A nanobody against a type 1 pilus tip component

The surface this nanobody covers on the type 1 pilus tip component is built around two helices, one strongly acidic and the other offering mostly uncharged side chains. Beside them, loops and short strands mix exposed hydrophobic groups with more carboxylates.

The target sequence is: MRITQLLAEWEAQASDAVTLKEYLLRLPLYDAARVSALVEMFPGRTEQQIITELLTVALDELGEAMPYIQGTKVIGEDECGDPIYEDVGLTPRYGALTQKYLASYSKELKGNS

The starting nanobody is: DVQLVESGGGLVQPGGSLRLSCAASGRAFYAPISGWFRQAPGKAREFVVAISRRGRTHDAVSLEGRFTISRDNAKNTVYLQINSLRPEDTAVYYCASSFYYNGPPSLPAANWNYWGQGTLVTVSS

Modelled complex:
């Protein structure tokens, strides 16, 4: 996501649910300095908002950066009839674990309503 | 509980255009990969196009660029613009999404986590 796109989303206020879990963090010095600079540059945003929105963009980027690593097992065919091989990289497990915790946290929110 | 809802299907003339929409809700709202499949009568469901949350697109080689996918992240809605429609494009079009971030563009249908009910596109003959 680009910074201009993020700004548009702030105005639209299509907000995600947040977990009941709280995170206590001490940031590395350079990261903390950059966050503080952004807080001063964008006074309509809290420090927490800036950190959480940047984290979302970084996690999206991280997920897309995980390479497909072709294994040896054929799992299907593409639109041209060529074999599609199993991914033996990180992506399948990362996706499965993300879904697991998303379901768990979603259940906690419904139980606490 | 349907988490992907397609709309915009209908009857069009050859050479026309159509725009399909897919709105995500529930856990499908968070899936990083969205895409479209289609199934013509008597044929297997086939991959059409996919888009990531960051806007990276992948399309089926055989479709000659007539299918354009786009994404509105504020609404978590995905669109399929179909141009220069041909009778062979007649099919039920399914929206799908996946937590499979960076795999091959034409993943087998079994690797997609969420599916819509489909919307029928008919190109008159």
């Amino acid at each position: 996501m680009r910074i201009t796109q993020l700004l548009a989303e702030w105005e639209a206020q299509a907000s995600d649910a947040v977990t009941l879990k709280e995170y206590l963090l001490r940031l590395p010095l350079y990261d903390a300095a950059r966050v503080s600079a952004l807080v001063e540059m964008f006074p309509g945003r809290t420090e927490q908002q800036i950190i959480t929105e940047l984290l979302t963009v970084a996690l999206d980027e991280l997920g897309e950066a995980m390479p497909y690593i072709q294994g040896t097992k054929v799992i299907g065919e593409d639109e041209c009839g060529d074999p599609i091989y199993e991914d033996v990289g990180l992506t399948p497990r990362y996706g499965a674990l993300t879904q697991k915790y998303l379901a768990s946290y979603s259940k906690e929110l419904k139980g606490n309503s | 509980d349907v988490q992907l809802v397609e709309s915009g299907g209908g009857l069009v003339q050859p050479g026309g255009s159509l725009r399909l929409s897919c709105a995500a809700s529930g856990r499908a709202f968070y899936a990083p990969i969205s895409g479209w499949f289609r199934q013509a009568p008597g044929k297997a469901r086939e991959f059409v196009v996919a888009i990531s949350r960051r806007g990276r697109t992948h399309d089926a080689v055989s479709l000659e660029g007539r299918f354009t996918i786009s994404r509105d992240n504020a609404k978590n809605t995905v669109y399929l613009q179909i141009n220069s429609l041909r009778p062979e494009d007649t099919a039920v079009y399914y929206c799908a999404s996946s937590f499979y971030y960076n795999g091959p563009p034409s993943l087998p249908a079994a690797n997609w986590n969420y599916w819509g009910q489909g919307t029928l596109v008919t190109v008159s003959s």

All structures here are computed, so every effect on binding is a prediction and not a measurement. Numbering runs sequentially along each chain, without an antibody scheme. Each round makes swaps in the binder, starting from the best design so far, the template.

In round 1, the Y100N+N102Q variant's predicted affinity sinks far below the template's. Both positions are in CDR3. Binder Tyr100 hydrogen-bonds to target Asp87 and lies against Thr91 and Pro92, while binder Asn102 hydrogen-bonds to the target backbone at Glu64 and Met66. The variant cannot be placed reliably, so we cannot see which change does the damage.

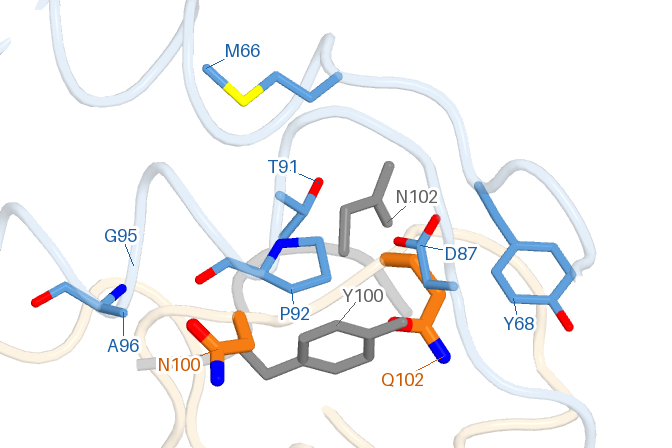
Y100N+N102Q near target Met66, Asp87 and Thr91, with old side chains gray, new ones orange and target residues blue. Each close-up shows one of several predicted models, with close polar atoms joined by dashes; a bond that most other predictions lack is treated as absent in the text.

Round 2 tries F29L+Y100H+Y101M+N113V, and the computed verdict is greatly reduced binding. Binder Phe29 and Asn113 only graze the target, but the two CDR3 tyrosines are well seated, with Tyr101 against target Gly63 and Tyr94. Replacing both plausibly costs the most, though there is no dependable model of this complex to check.

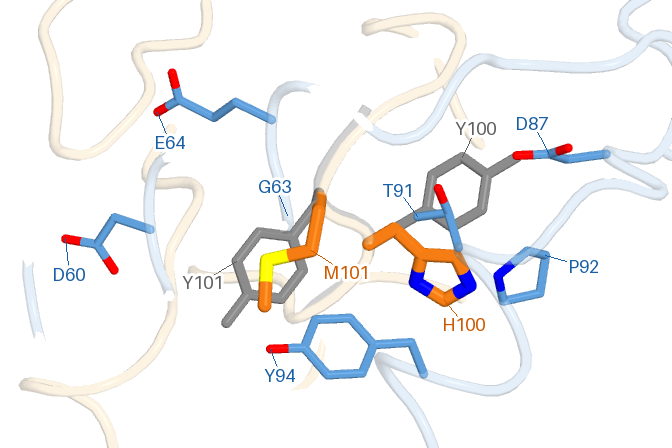
Y100H+Y101M near target Gly63, Asp87, Pro92 and Tyr94.

Carrying S52R+N102D in round 3, the binder is predicted to be impaired relative to the template. Its Ser52, in CDR2, and Asn102 both hydrogen-bond to target Glu64. No clear binding mode emerges for the variant. Arginine may be too large for the serine's place, and aspartate cannot donate hydrogen bonds to backbone carbonyls as an amide can.

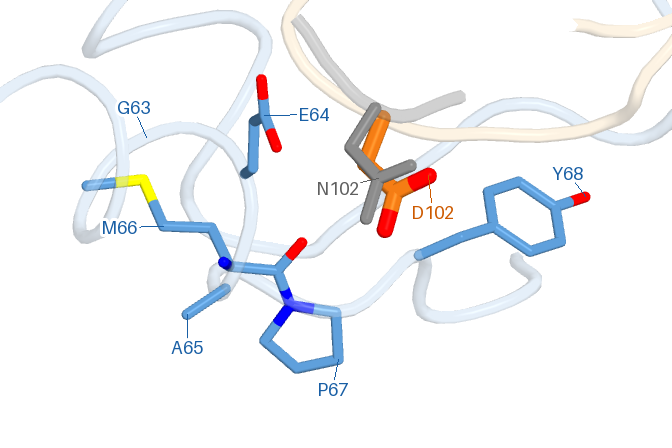
N102D beside target Glu64, Met66 and Tyr68.

In round 4, R53N+R54K+R56Q is modelled as a far worse binder than the template. Of these CDR2 arginines, Arg53 forms a salt bridge with target Asp60 and Arg54 with target Glu64, which Arg56 just brushes. The variant's position is uncertain, but removing positive charge opposite an acidic helix is a likely cause.

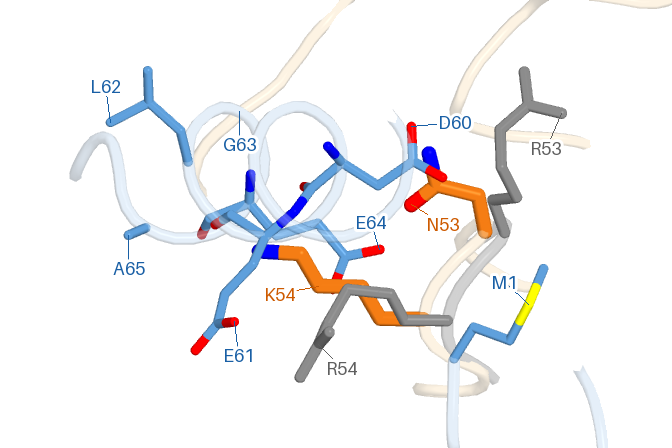
R53N+R54K, overlaid on the template's pose, near target Asp60, Glu61 and Glu64.

With R54L+N102Q+P105L in round 5, predicted affinity rises above the template's. Binder Leu54 gives up the salt bridge but still lies along target Asp60, Glu61 and Glu64, and neighbouring binder Arg53 settles against Asp60. The longer Gln102 lets go of target Glu64, keeps the backbone hydrogen bond to Met66 and reaches Tyr68 and Thr91. Binder position 105 makes no lasting contact before or after. No single swap can take the credit, but N102Q, also present in round 1, is evidently acceptable in this company. This variant becomes the template.

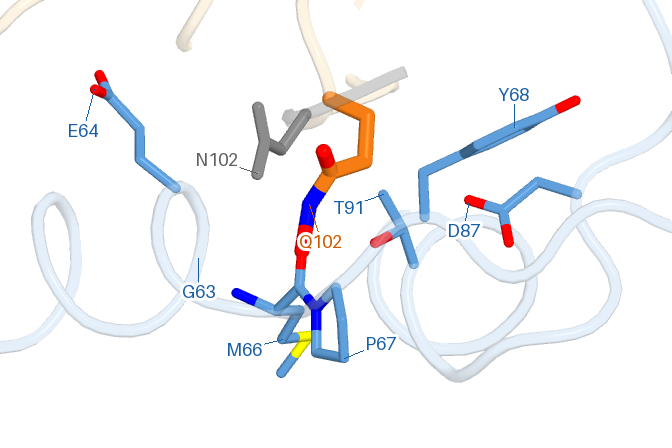
N102Q among target Glu64, Met66, Tyr68 and Thr91.

For S52N+R56P in round 6, the computed verdict is much weaker binding. In this template both CDR2 residues hold target Glu64, Ser52 by a hydrogen bond and Arg56 by a salt bridge. Asn52 hardly reaches it, Pro56 loses contact, and the binder shifts. That grip on the glutamate probably helps set the binder's orientation.

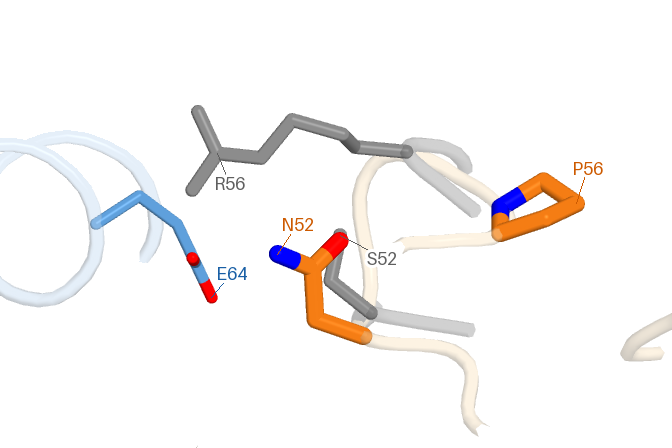
S52N+R56P beside target Glu64.

Carrying Y30E+S52F+Y100F in round 7, the binder is severely impaired in predicted binding. In CDR1, Tyr30 hydrogen-bonds to the backbone of target Ala17 and rests on Leu102, whereas Glu30 brings a like charge near target Asp16. Binder Phe52 touches target Glu64 without the serine's hydrogen bond. Binder Phe100, lacking the hydroxyl, loses the bond to target Asp87 and sits against Gly95. Repulsion and lost hydrogen bonds could both contribute.

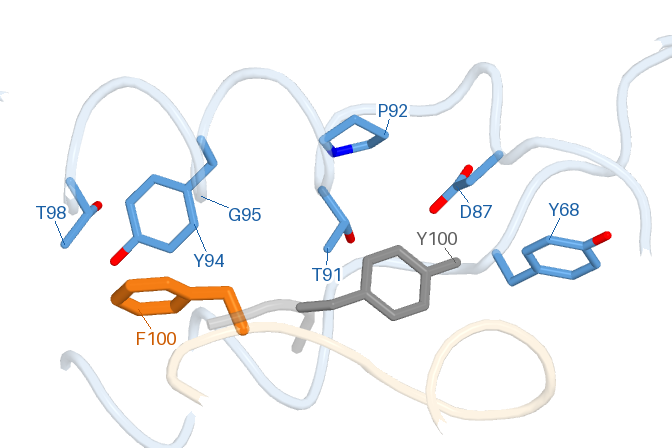
Y100F near target Asp87, Thr91, Pro92 and Gly95.

In round 8, S52D+Y100F+Y101P+S106D is expected to bind far worse than the template. The complex is too uncertain to read, but the old contacts suggest reasons. Binder Asp52 would face the carboxylate of target Glu64, and Pro101 constrains CDR3 while removing a ring that covers target Gly63, Thr91 and Tyr94. Binder Ser106 only skims target Ile84, so it has little contact to lose.

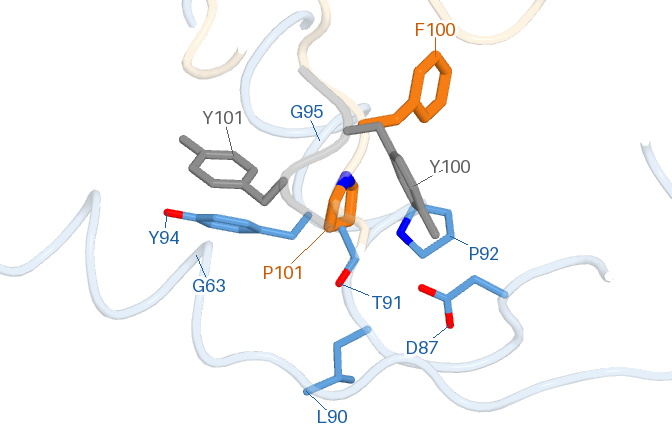
Y100F+Y101P, overlaid on the template's pose, near target Gly63, Thr91 and Tyr94.

In round 9, the R27F+P108V variant's computed affinity climbs above the template's. In CDR1, Phe27 covers target Leu102 and Ala103 as the arginine does and extends to target Ser106. In CDR3, Val108 takes over the proline's seat on target Ile75 and Ile84, and binder Leu107 now meets target Asp78. Both new side chains seem suited to these nonpolar spots, and both are carried into the new template.

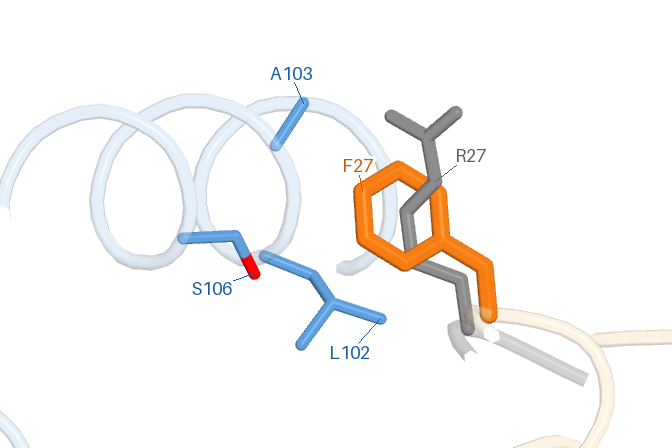
R27F against target Leu102, Ala103 and Ser106.

The predicted verdict on F27R+N113D in round 10 is essentially unchanged binding. Binder Arg27 loses target Ser106 but keeps Leu102 and Ala103, while Asp113 in CDR3 turns a glancing contact with target Gln99 into a hydrogen bond. Either the effects cancel or neither matters much. The template stays.

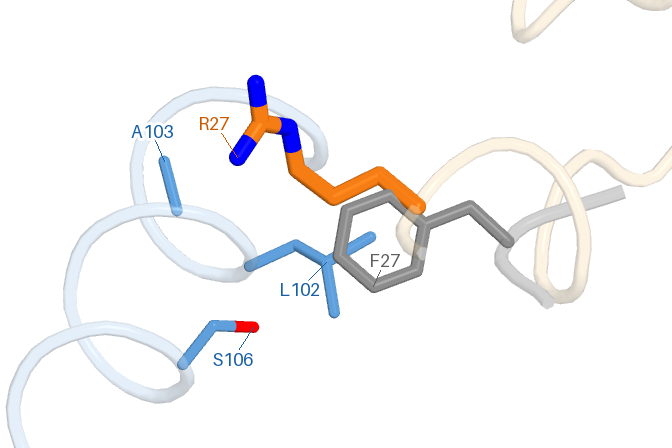
F27R against target Leu102, Ala103 and Ser106.

With Y30I+Y100S+L107T+V108I in round 11, the binder is impaired in modelled binding. Ile30 nearly loses target Leu102, Ser100 leaves target Thr91 and Pro92, and Thr107 leaves target Asp78, although Ile108 stays on the target's two isoleucines. Elsewhere binder Phe99 comes off target Thr98. The three smaller side chains seem to shed more than is recovered by new contacts with target Ile75 and Gln99.

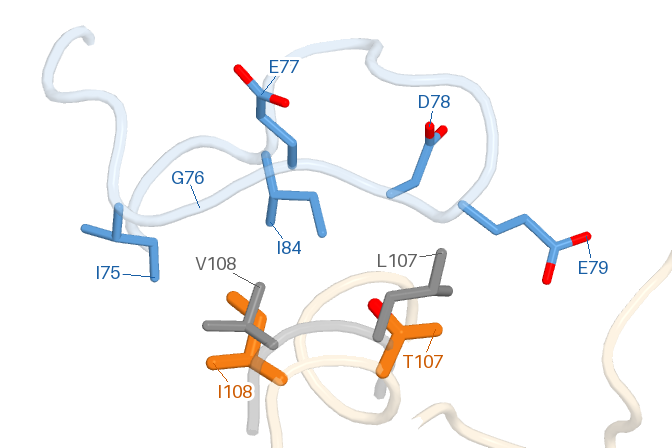
L107T+V108I near target Ile75, Asp78 and Ile84.

In round 12, Y30F+Y100H+N111P is predicted to be a far poorer binder than the template. Phe30 keeps target Leu102 and adds Ser15, His100 keeps target Pro92 but not Thr91, and Pro111 loses a faint touch on target Ile75. Other binder residues release target Tyr68, Asp78 and Glu79, though one gains Ile84. The proline may be reshaping CDR3, but it is not tested alone.

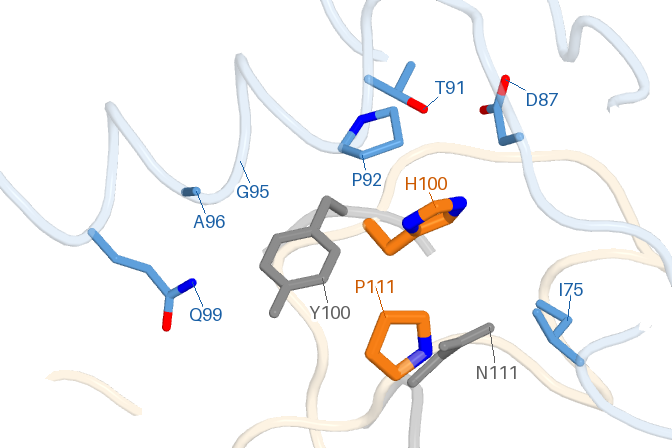
Y100H+N111P near target Ile75, Thr91 and Pro92.

With L54F+F99D in round 13, expected affinity falls far below the template's. Binder Phe54 loses target Asp60 but keeps Glu61 and Glu64, adding a backbone hydrogen bond with the latter. In CDR3, Phe99 spreads over target Gly95, Thr98, Gln99 and Leu102, and Asp99 retains only Gln99. Putting a charge in place of that broad nonpolar contact is the likelier cause.

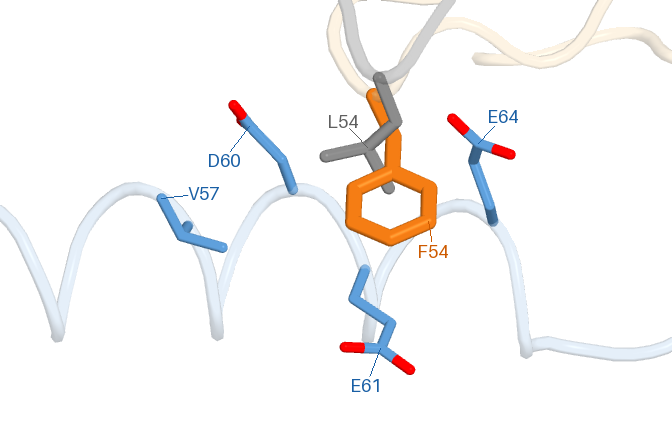
L54F beside target Asp60, Glu61 and Glu64.

For F27R+Y100R in round 14, the computed verdict is reduced binding. Binder Arg27 again gives up only target Ser106, while Arg100 scarcely reaches Thr91 where the tyrosine rests on target Thr91 and Pro92. Since F27R is tolerated in round 10, suspicion falls on Arg100, although N113D may have compensated there.

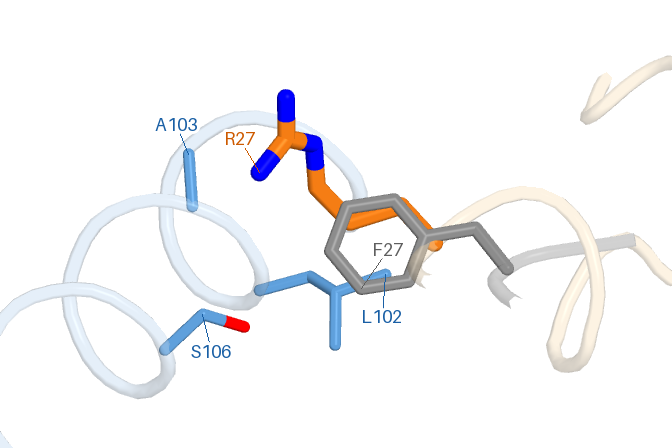
F27R beside target Leu102, Ala103 and Ser106.

Carrying Y30N+L54P in round 15, the binder is predicted to be weaker than the template. Asn30 still meets target Leu102, and Pro54 keeps target Asp60 and Glu64 but loses Glu61. Binder Ser62 drops its hydrogen bond to target Glu79, while binder Tyr114 gains one to target Gln99. These mixed changes do not clearly explain the decline.

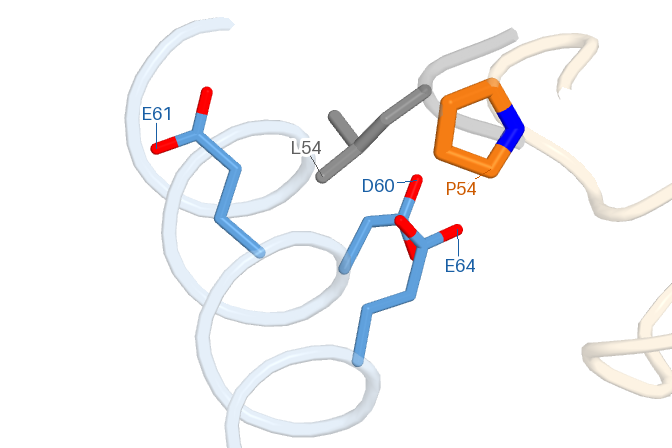
L54P beside target Asp60, Glu61 and Glu64.

In round 16, Q102K+P104L+Y114Q is modelled as a worse binder than the template. Binder Gln102 has no persistent contact in this template, whereas Lys102 hydrogen-bonds to target Thr91 and the backbone of Gly63 and Met66. Binder Leu104 and Gln114 only graze the surface. The cost of desolvating the lysine, along with contacts lost elsewhere to target Ser106 and Glu79, may outweigh the new bonds.

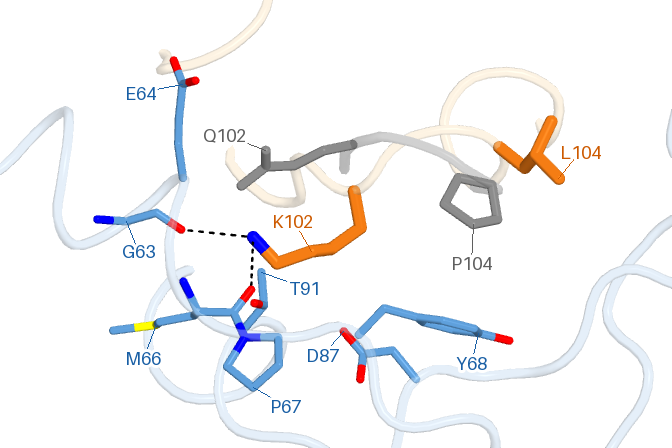
Q102K+P104L near target Gly63, Met66, Tyr68 and Thr91.

In round 17, the predicted affinity of F27R+Y100N+P104R+L107R rises above the template's. Binder Arg107 keeps the leucine's contact with target Asp78, adds Ile84 and forms a salt bridge with Glu79. Binder Arg104 lies against target Tyr68, where the proline has no lasting contact. Arg27 still covers target Leu102 and Ala103, and Asn100 only brushes target Thr91 and Pro92. Elsewhere binder Tyr101 and Asn113 gain hydrogen bonds to target Asp60 and Gln99 respectively, while binder Ser62 loses its bond to Glu79. Arginine's reach and charge plausibly suit this aromatic and acidic patch, though no swap is isolated. This variant becomes the template.

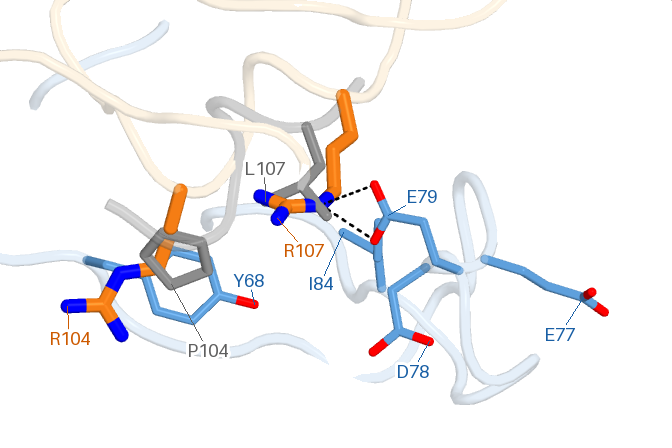
P104R+L107R near target Tyr68, Asp78, Glu79 and Ile84.

The computed verdict on H58N+N113D in round 18 is about the same binding. Position 58 in CDR2 makes no sustained contact either way. Binder Asp113 keeps the asparagine's hydrogen bond to target Gln99 and adds some packing, while binder Gln102 loses a hydrogen bond to target Thr91. Either side chain seems to serve at 113, and the template is kept.

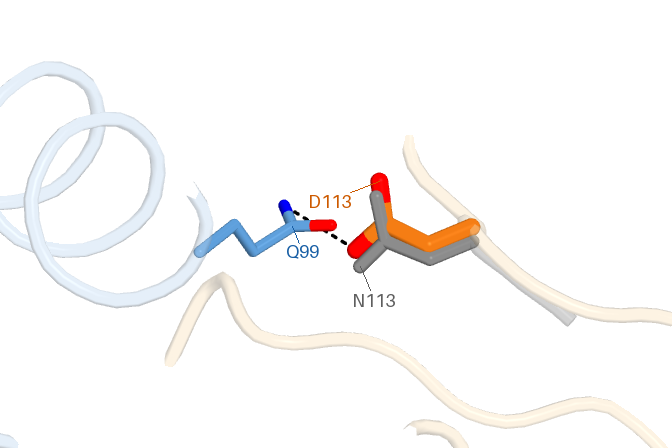
N113D beside target Gln99.

Carrying L54E+N100K+R107K+N111S in round 19, the binder is greatly impaired in predicted binding. It has no trustworthy placement, but Glu54 would put a carboxylate where leucine lies among target Asp60, Glu61 and Glu64, making repulsion likely. Lys107 keeps the charge yet may not reproduce the arginine's fit on target Asp78, Glu79 and Ile84. Binder Asn100 and Asn111 have only slight contacts to lose.

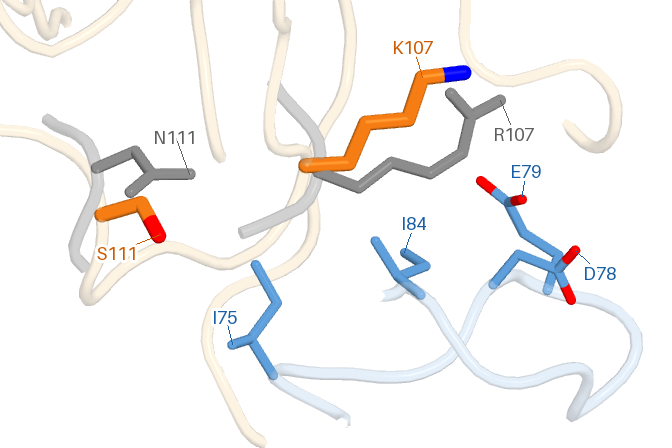
R107K+N111S, overlaid on the template's pose, near target Ile75, Asp78, Glu79 and Ile84.

The best design is therefore the round 17 template, which differs from the start by R54L+Y100N+N102Q+P104R+P105L+L107R+P108V. It is predicted to bind far better than the starting nanobody, and its interface is modelled with confidence.

Its sequence is: DVQLVESGGGLVQPGGSLRLSCAASGRAFYAPISGWFRQAPGKAREFVVAISRLGRTHDAVSLEGRFTISRDNAKNTVYLQINSLRPEDTAVYYCASSFNYQGRLSRVAANWNYWGQGTLVTVSS

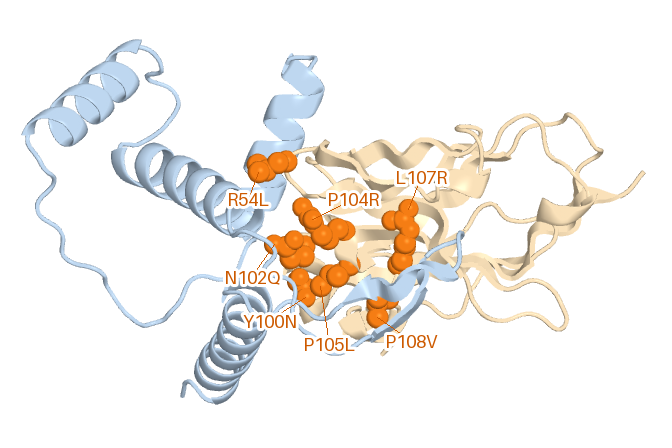
The whole final complex, with the target pale blue, the binder pale orange and side chains that differ from the start as orange spheres.

Opposite the target's acidic helix, the predictions favor a CDR2 that supplies positive charge and hydrogen-bond donors: Arg53 for target Asp60, and the small Ser52 together with Arg56 for target Glu64. Binder position 54 need not be charged, since leucine serves there. From CDR3, Tyr101 spans target Asp60 and Tyr94, and Gln102 offers a neutral amide to target Thr91 and the Met66 backbone.

On the other helix they favor broad packing around target Leu102, from aromatic binder residues Phe99 and Tyr30 and either arginine or phenylalanine at 27, with asparagine or aspartate at 113 for target Gln99. Over the loops and strands they favor binder Arg104 and Leu105 on target Tyr68, Arg107 at target Asp78 and Glu79, and a compact hydrophobic Val108 on target Ile75 and Ile84. Most variants that replace binder Tyr100 fare worse, yet the best has asparagine there, so the ring is dispensable in at least one setting.

The predictions argue against acidic side chains at binder positions 30, 52, 54, 99 and 102, larger residues at 52, stripping the CDR2 arginines together, and new prolines in the binding loops. Because every swap is tested alongside others, each of these preferences is an inference from combinations.